The target was the chromosomal replication initiator protein DnaA from Flavobacterium.

Target sequence: MKNFWNWFLDNQHSFKNLINETSQNQSYIIYWIKQNLNYYCRELDFMIVFPKTSTDRFELIITANGNPEYFKQVIDLMDNAPVLKTWKFTASIDSKETIEKRINKLEHPLIIQDINLKQD

Starting minibinder sequence: SEELKEELKELWYELGYLYVAYVSSRQEYKEDAQEYKEIMSKGNKSEEDIEEAKDLLEEMKEIKETLKKVEEKIPEVEEEIEEVKEEIEEEN

All structures and outcomes described here were computed rather than measured, and real binding may differ.

## Design 1: R26L and Q27Y

In the R26L/Q27Y variant, the predicted interaction with the target was greatly weakened. On the binder's first helix, Arg26 had formed a salt bridge with target Asp79, and Gln27 had hydrogen-bonded to the target backbone at Pro82. Leucine cannot pair with a charge, and tyrosine is much bulkier than glutamine, so either could explain why no reliable binding arrangement emerged. The starting design remained the parent sequence.

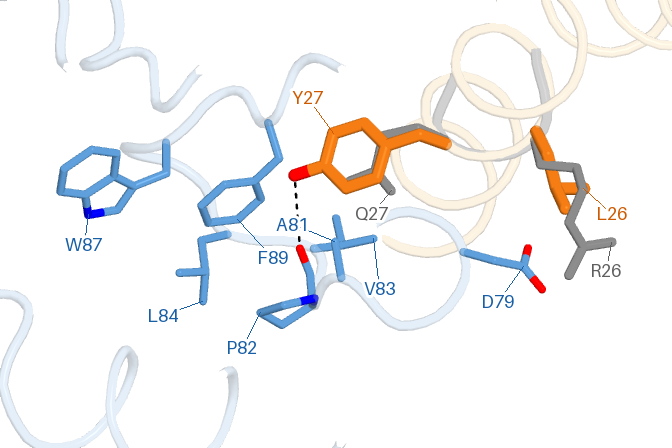
Q27Y and R26L are shown near target Asp79, Pro82 and Phe89, with old side chains in gray, new ones in orange and target residues in blue. Only one of the repeated predictions is pictured each time, with dashes for its possible hydrogen bonds; the text goes by what most predictions agree on, which may be fewer bonds.

## Design 2: S25N and K30R

Introducing S25N and K30R into the binder increased its predicted affinity. Arg30 kept lysine's hydrogen bond to the backbone of target Asp79 and added a salt bridge to that residue, while giving up contact with target Val83. Binder Val20 also gained contact with target Ser92. Arginine's broad charged group may suit engaging backbone and side chain together, although Asn25, which like serine had no steady target contact, could have contributed indirectly. Both substitutions entered the parent sequence.

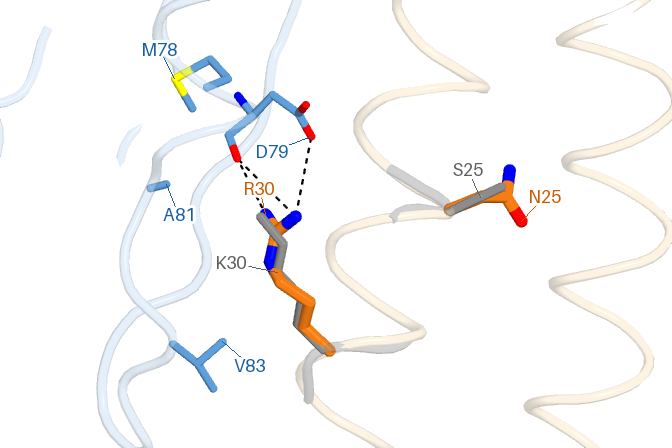
K30R and S25N are shown with target Met78, Asp79, Ala81 and Val83.

## Design 3: Y19W, R26G and E31D

Introducing Y19W, R26G and E31D sharply lowered the modelled affinity, and the set was discarded. Binder Tyr19 had rested against target Phe71, Lys72 and Ile75, while binder Arg26 and Glu31 had paired with target Asp79 and Arg57, respectively. The variant could not be placed with confidence. Glycine removes a charge and tends to destabilize helices, aspartate shortens the acid's reach, and tryptophan adds bulk, but their effects could not be separated.

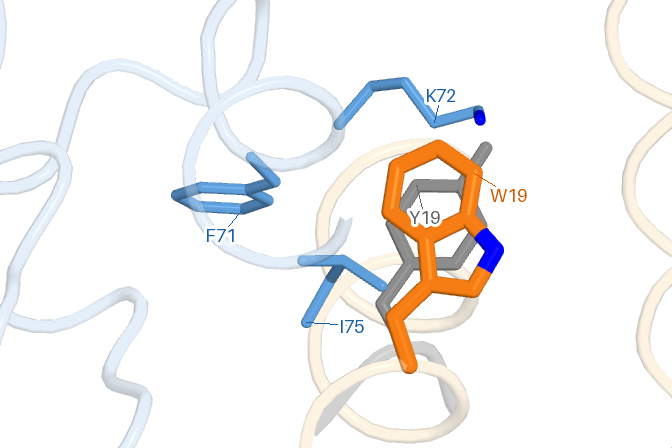
Y19W is shown beside target Phe71, Lys72 and Ile75.

## Design 4: Q27R and E31D

Adding Q27R and E31D was expected to make binding much weaker. In the parent sequence, Gln27 hydrogen-bonded to the target backbone at Met78 and Phe89, and Glu31 bridged to target Arg57 while touching target Val83. A longer, charged residue at 27 or a shorter acid at 31 may have spoiled this spacing, though the variant's contacts were uncertain. Neither was kept.

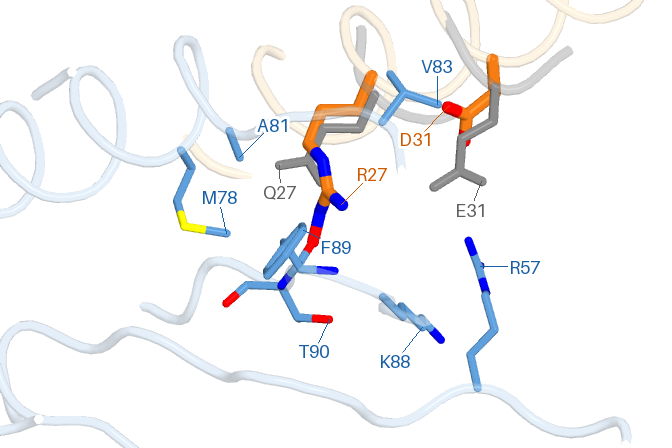
Q27R and E31D are shown with target Arg57, Met78, Val83 and Phe89.

## Design 5: Y19F and Q27N

In the Y19F/Q27N variant, the computed interaction was severely weakened, so the parent sequence stood. Phenylalanine removed the hydroxyl from the ring facing target Phe71, Lys72 and Ile75, and asparagine shortened the amide side chain that had reached the target backbone. Both look conservative, yet together they left no dependable model of the complex.

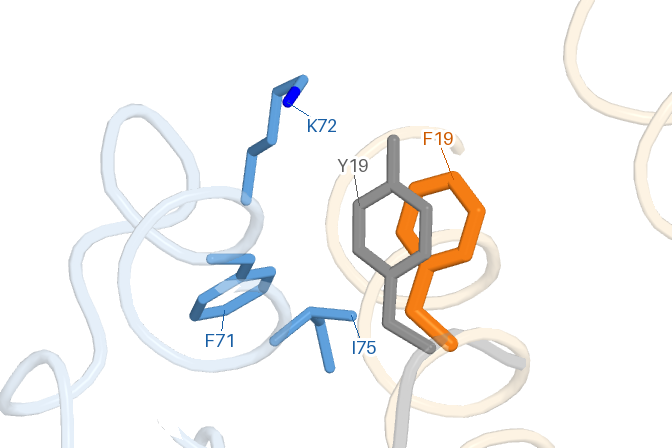
Y19F is shown beside target Phe71, Lys72 and Ile75.

## Design 6: R26Y and Q34I

Introducing R26Y and Q34I greatly decreased the predicted affinity. Tyrosine lacks the charge that binder Arg26 had offered target Asp79, and isoleucine put a branched hydrophobe where binder Gln34 had lain against target Val83. Losing the salt bridge was a plausible cause, but the binder's placement was too uncertain to tell. The pair was dropped.

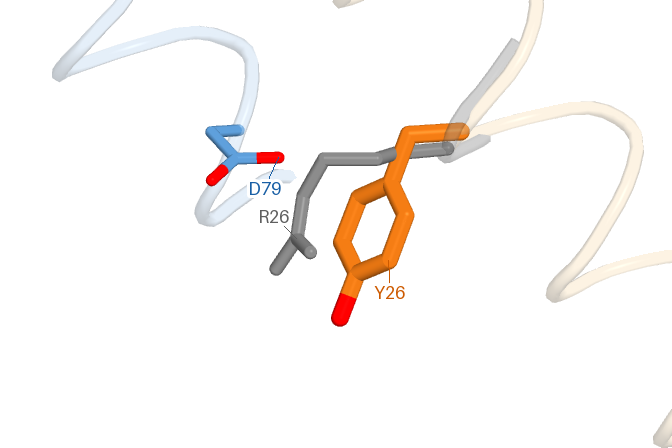
R26Y is shown near target Asp79, with the variant overlaid on the earlier design's pose.

## Design 7: Y13F, Q27N and R30K

Introducing Y13F, Q27N and R30K lowered the expected affinity steeply, and none was retained. Binder Tyr13 had only grazed target Gly66 and Ile93, whereas binder Gln27 and Arg30 had both hydrogen-bonded to the target backbone. No convincing complex emerged. The recurrence of Q27N from design 5 made it a suspect, without isolating it.

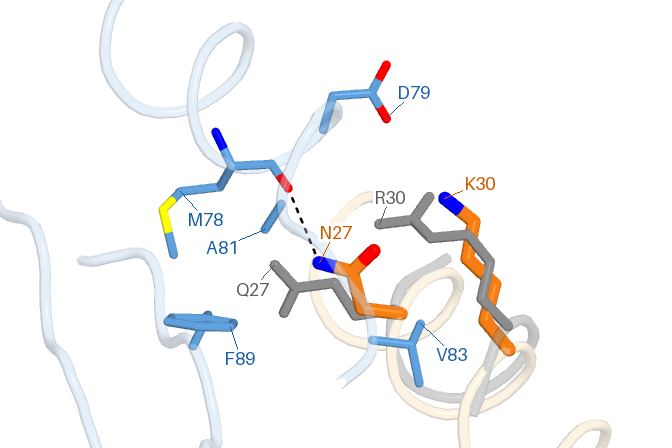
R30K and Q27N are shown with target Met78, Asp79, Val83 and Phe89.

## Design 8: V23H and R26K

Adding V23H and R26K was predicted to make binding far weaker. Binder Val23 had nestled against target Ile75, Met78 and Asp79, where a larger, polar histidine may fit poorly. Lysine kept the charge at binder position 26, but not arginine's reach or hydrogen-bonding geometry. The binding mode was unresolved, and the parent sequence stayed.

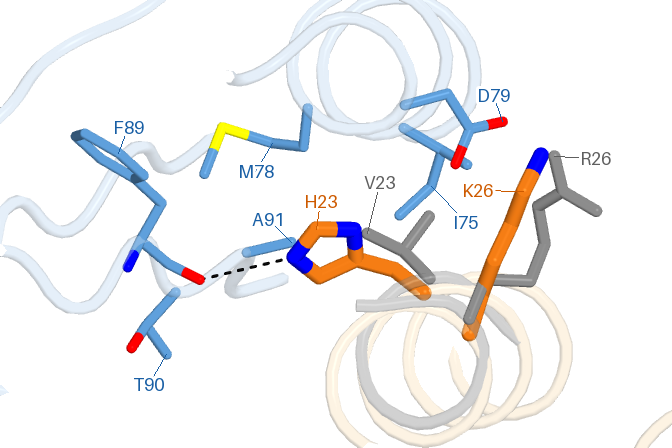
V23H and R26K are shown with target Ile75, Met78 and Asp79.

## Design 9: W12Q and E79K

In the W12Q/E79K variant, the modelled interaction was strengthened. Binder Gln12 lay against target Pro68 as tryptophan had, suggesting that this contact did not need a large ring. Binder position 79, on the second helix, had no steady target contact with either charge. The contacts did not explain the gain, and both substitutions were carried forward.

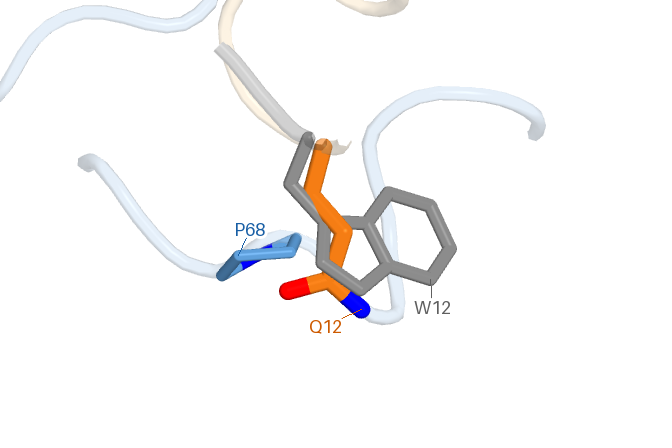
W12Q is shown beside target Pro68.

## Design 10: A21I and E82K

Introducing A21I and E82K left the predicted affinity essentially unchanged. Neither binder position, 21 on the first helix or 82 on the second, engaged the target consistently before or after, which may be why added bulk and a reversed charge were tolerated. Neither was adopted.

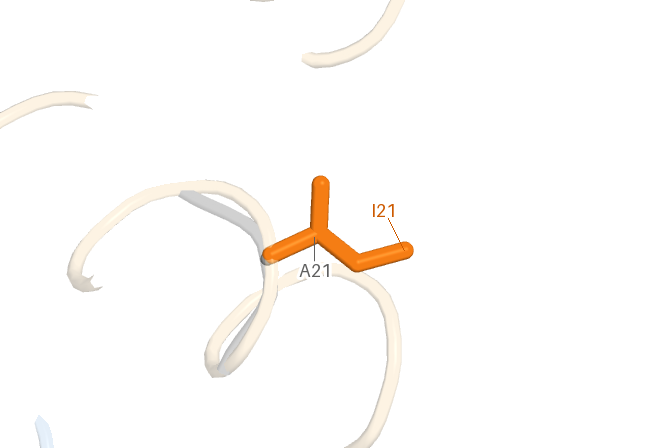
A21I is shown, with no target residue close enough to draw.

## Design 11: Y13F and R30K

Introducing Y13F and R30K kept the computed affinity about level. Binder Phe13 lost tyrosine's hydrogen bond to the backbone of target Gly66, but its ring met target Gly66, Pro68, Phe71 and Ile93. Binder Lys30 lost the salt bridge to target Asp79, kept the backbone hydrogen bond and touched target Val83. New packing may have offset the polar losses. This pointed further toward Q27N as the problem in design 7, although that had a different parent sequence. The pair was not carried forward.

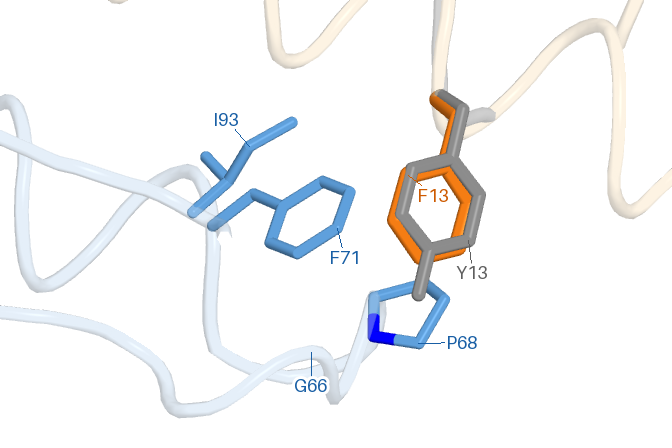
Y13F is shown with target Gly66, Pro68, Phe71 and Ile93.

## Design 12: R26F and Q27E

Adding R26F and Q27E was expected to make binding much weaker, and both were rejected. Phenylalanine could not replace the salt bridge to target Asp79. Binder Gln27 had by now only brushed target Ala81, Pro82 and Phe89, but an acid there might be unwelcome near backbone carbonyls. No trustworthy arrangement was available to check either idea.

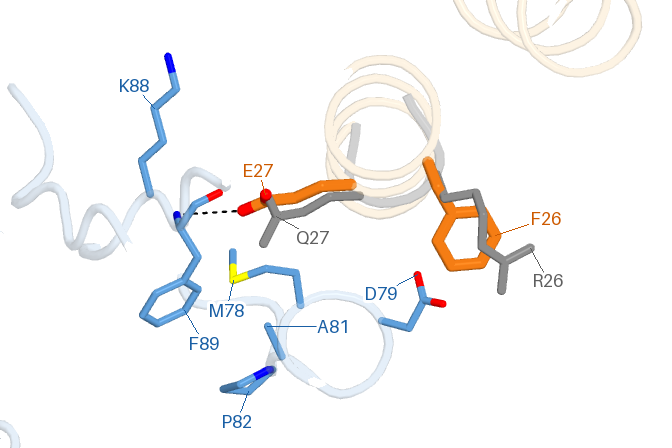
Q27E and R26F are shown with target Asp79, Ala81, Pro82 and Phe89.

## Design 13: G16V, R30K and E31W

In the G16V/R30K/E31W variant, the predicted interaction was greatly weakened. Binder Val16 met target Phe71 and Ile93 more fully than glycine had. Binder Trp31 lay against target Arg57, Val83 and Lys85 and hydrogen-bonded to the target backbone, while binder Glu28 took over the Arg57 salt bridge.

However, binder Lys30 lost the bonds to target Asp79, binder Gln12 left target Pro68, and binder Tyr19 left target Phe71 and Lys72. The added bulk may have shifted the helix, creating new contacts at the expense of established ones. The parent sequence was retained.

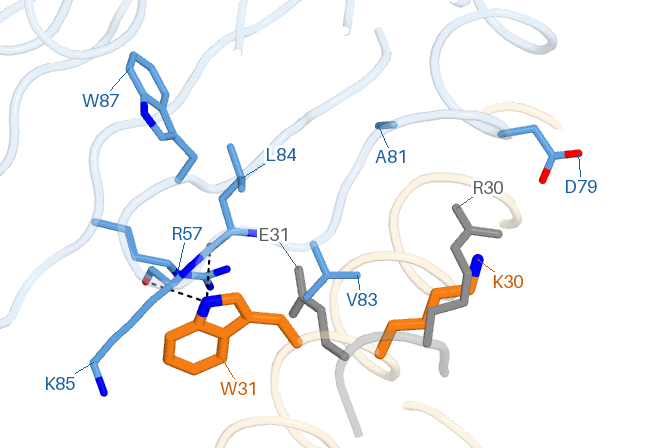
E31W and R30K are shown with target Arg57, Asp79, Val83, Leu84 and Lys85.

## Design 14: K9L, Y19W and I81V

Introducing K9L, Y19W and I81V increased the modelled affinity. Binder Trp19 kept tyrosine's contacts with target Phe71, Lys72 and Ile75, and its larger ring may have covered them better. Binder Leu9 newly grazed target Pro68, binder Tyr17 gained contact with target Asp94, and position 81 on the second helix still made no steady contact. No single substitution could be credited, but tryptophan was evidently tolerable here, which design 3 had not revealed. All three joined the parent sequence.

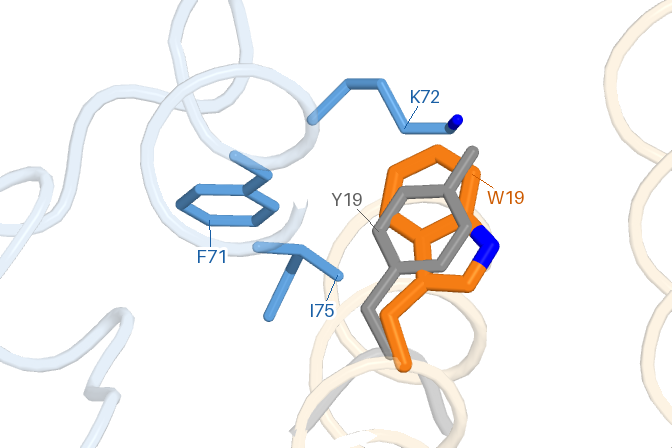
Y19W is shown against target Phe71, Lys72 and Ile75.

## Design 15: E2R, K5Q and E47P

Introducing E2R, K5Q and E47P kept the expected affinity roughly the same. None of these binder positions had lasting target contact before or after. Proline often disrupts helices, but position 47 lay near the start of the second helix, where it is usually easier to accommodate. The set was not adopted.

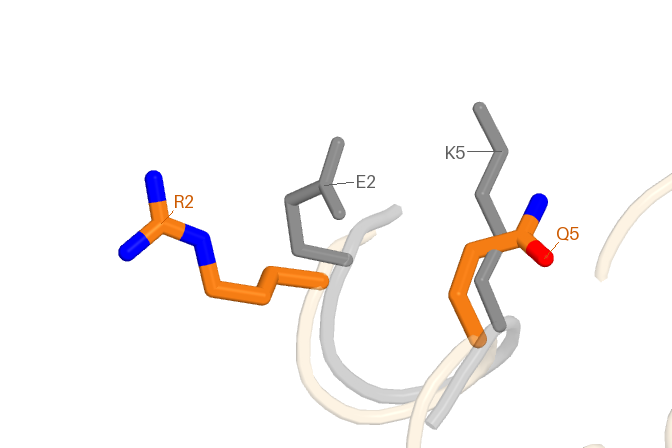
E2R and K5Q are shown, with no target residue near enough to draw.

## Design 16: Y13I, R30H and E31Q

Adding Y13I, R30H and E31Q was predicted to make binding far weaker. Binder Ile13 lost the hydrogen bond to target Gly66 and only skimmed target Phe71 and Ile93. Binder His30 and Gln31 gave up the salt bridges to target Asp79 and Arg57. Binder Val23 and Arg26 also lost packing against target Ile75 and Asp79, respectively, suggesting loosening along the helix. The design was set aside.

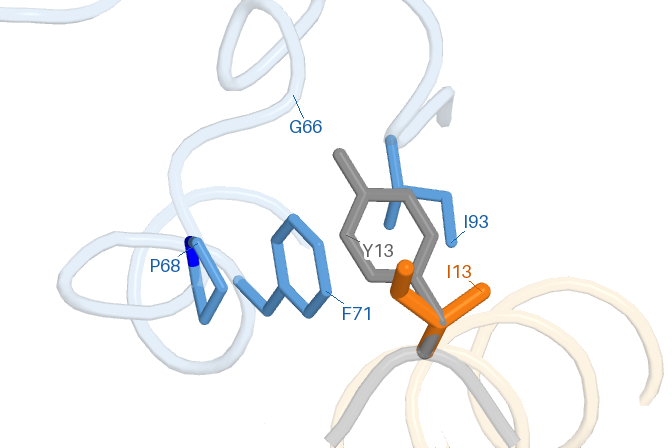
Y13I is shown with target Gly66, Pro68, Phe71 and Ile93.

## Design 17: Y13Q, W19F and R30I

In the Y13Q/W19F/R30I variant, the computed interaction was severely weakened, leaving the parent sequence in place. The substitutions removed the ring beside target Phe71 and Ile93, shrank the ring over target Lys72 and Ile75, and took a charged partner from target Asp79. These losses may have compounded, as the binder found no well-defined position.

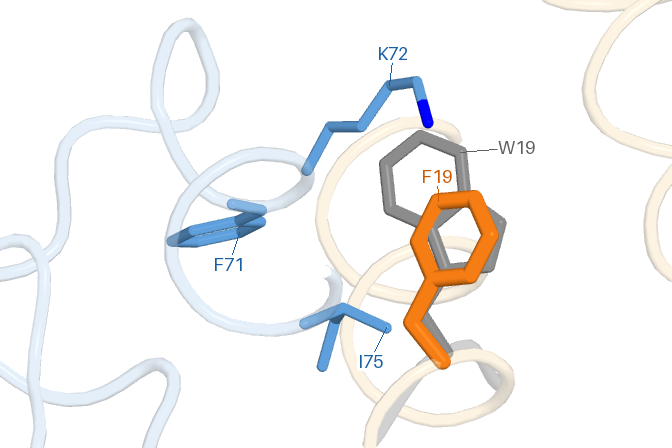
W19F is shown beside target Phe71, Lys72 and Ile75.

## Design 18: Q12V, Q27I and R30E

Introducing Q12V, Q27I and R30E greatly decreased the predicted affinity, and none was kept. Glu30 put a negative charge where arginine had paired with target Asp79, probably causing repulsion. Valine and isoleucine, both branched near the backbone, replaced flexible glutamines beside target Pro68 and Ala81. The new contacts could not be reliably assigned.

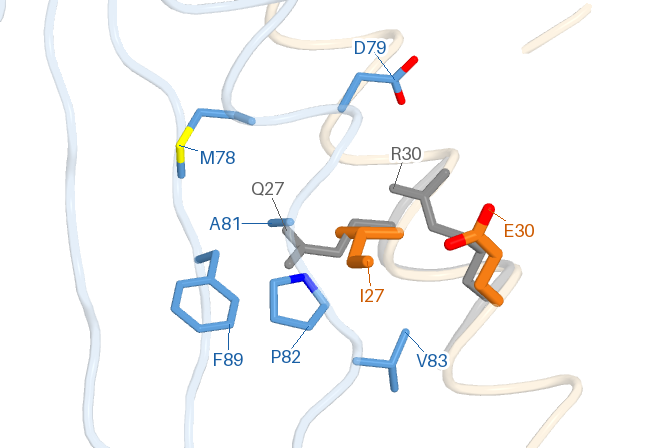
Q27I and R30E are shown near target Asp79, Ala81 and Phe89, with the variant overlaid on the earlier design's pose.

## Design 19: Q27L and R30S

Introducing Q27L and R30S sharply lowered the modelled affinity. Binder Leu27 made fuller contact with target Ala81, but binder Ser30 lost the bonds to target Asp79 and scarcely reached target Val83. Farther away, binder Tyr13 traded target Ile93 for Pro68, and binder Trp19 lost target Phe71 and Lys72, suggesting that the helix had shifted. Both substitutions were discarded.

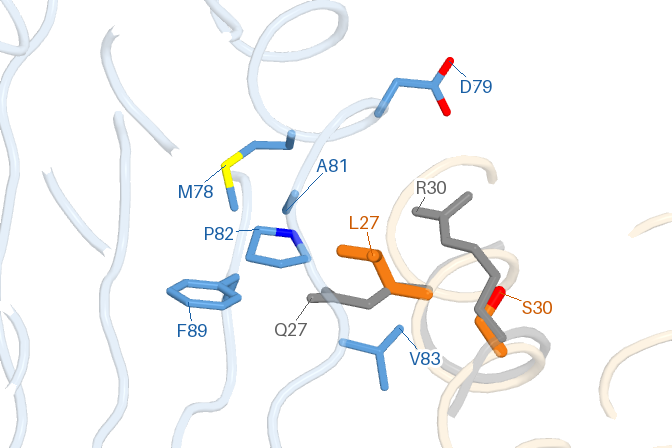
Q27L and R30S are shown with target Asp79, Ala81, Val83 and Phe89.

## The final design

Design 14 was the best overall, carrying K9L, W12Q, Y19W, S25N, K30R, E79K and I81V. It was predicted to bind far better than the starting design, through a confidently modelled interface.

Final sequence: SEELKEELLELQYELGYLWVAYVSNRQEYREDAQEYKEIMSKGNKSEEDIEEAKDLLEEMKEIKETLKKVEEKIPEVEKEVEEVKEEIEEEN

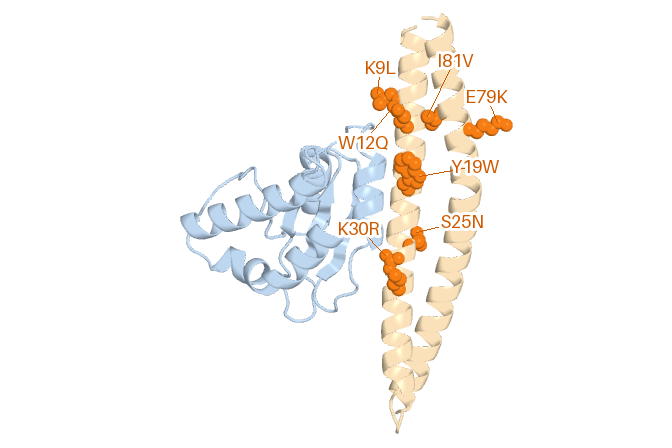
The final complex is shown with the target in pale blue, the binder in pale orange and side chains that differ from the start as orange spheres.

The predictions favored an interface carried by the binder's first helix. Its largely hydrophobic part had an aromatic ring at 13 against target Gly66, Phe71 and Ile93, tyrosine at 17 against target Ile93 and Asp94, a large aromatic at 19 over target Phe71, Lys72 and Ile75, and a compact valine at 23 against target Ile75 and Met78. Its charged part had arginines at 26 and 30 facing target Asp79, with lysine tolerated at 30 in one design, and glutamates at 31 and 38 facing target Arg57 and Lys85. Glutamines at 12 and 34 sufficed against target Pro68 and Val83.

The predictions disfavored every design that replaced binder Arg26, Gln27 or Glu31, even conservatively, and despite Gln27's light contacts in later models. They also disfavored designs with added bulk at binder position 16 or 23, a nonaromatic residue at 13, or a neutral or acidic residue at 30. Because these substitutions always came with others, they marked risks to avoid rather than individually proven causes.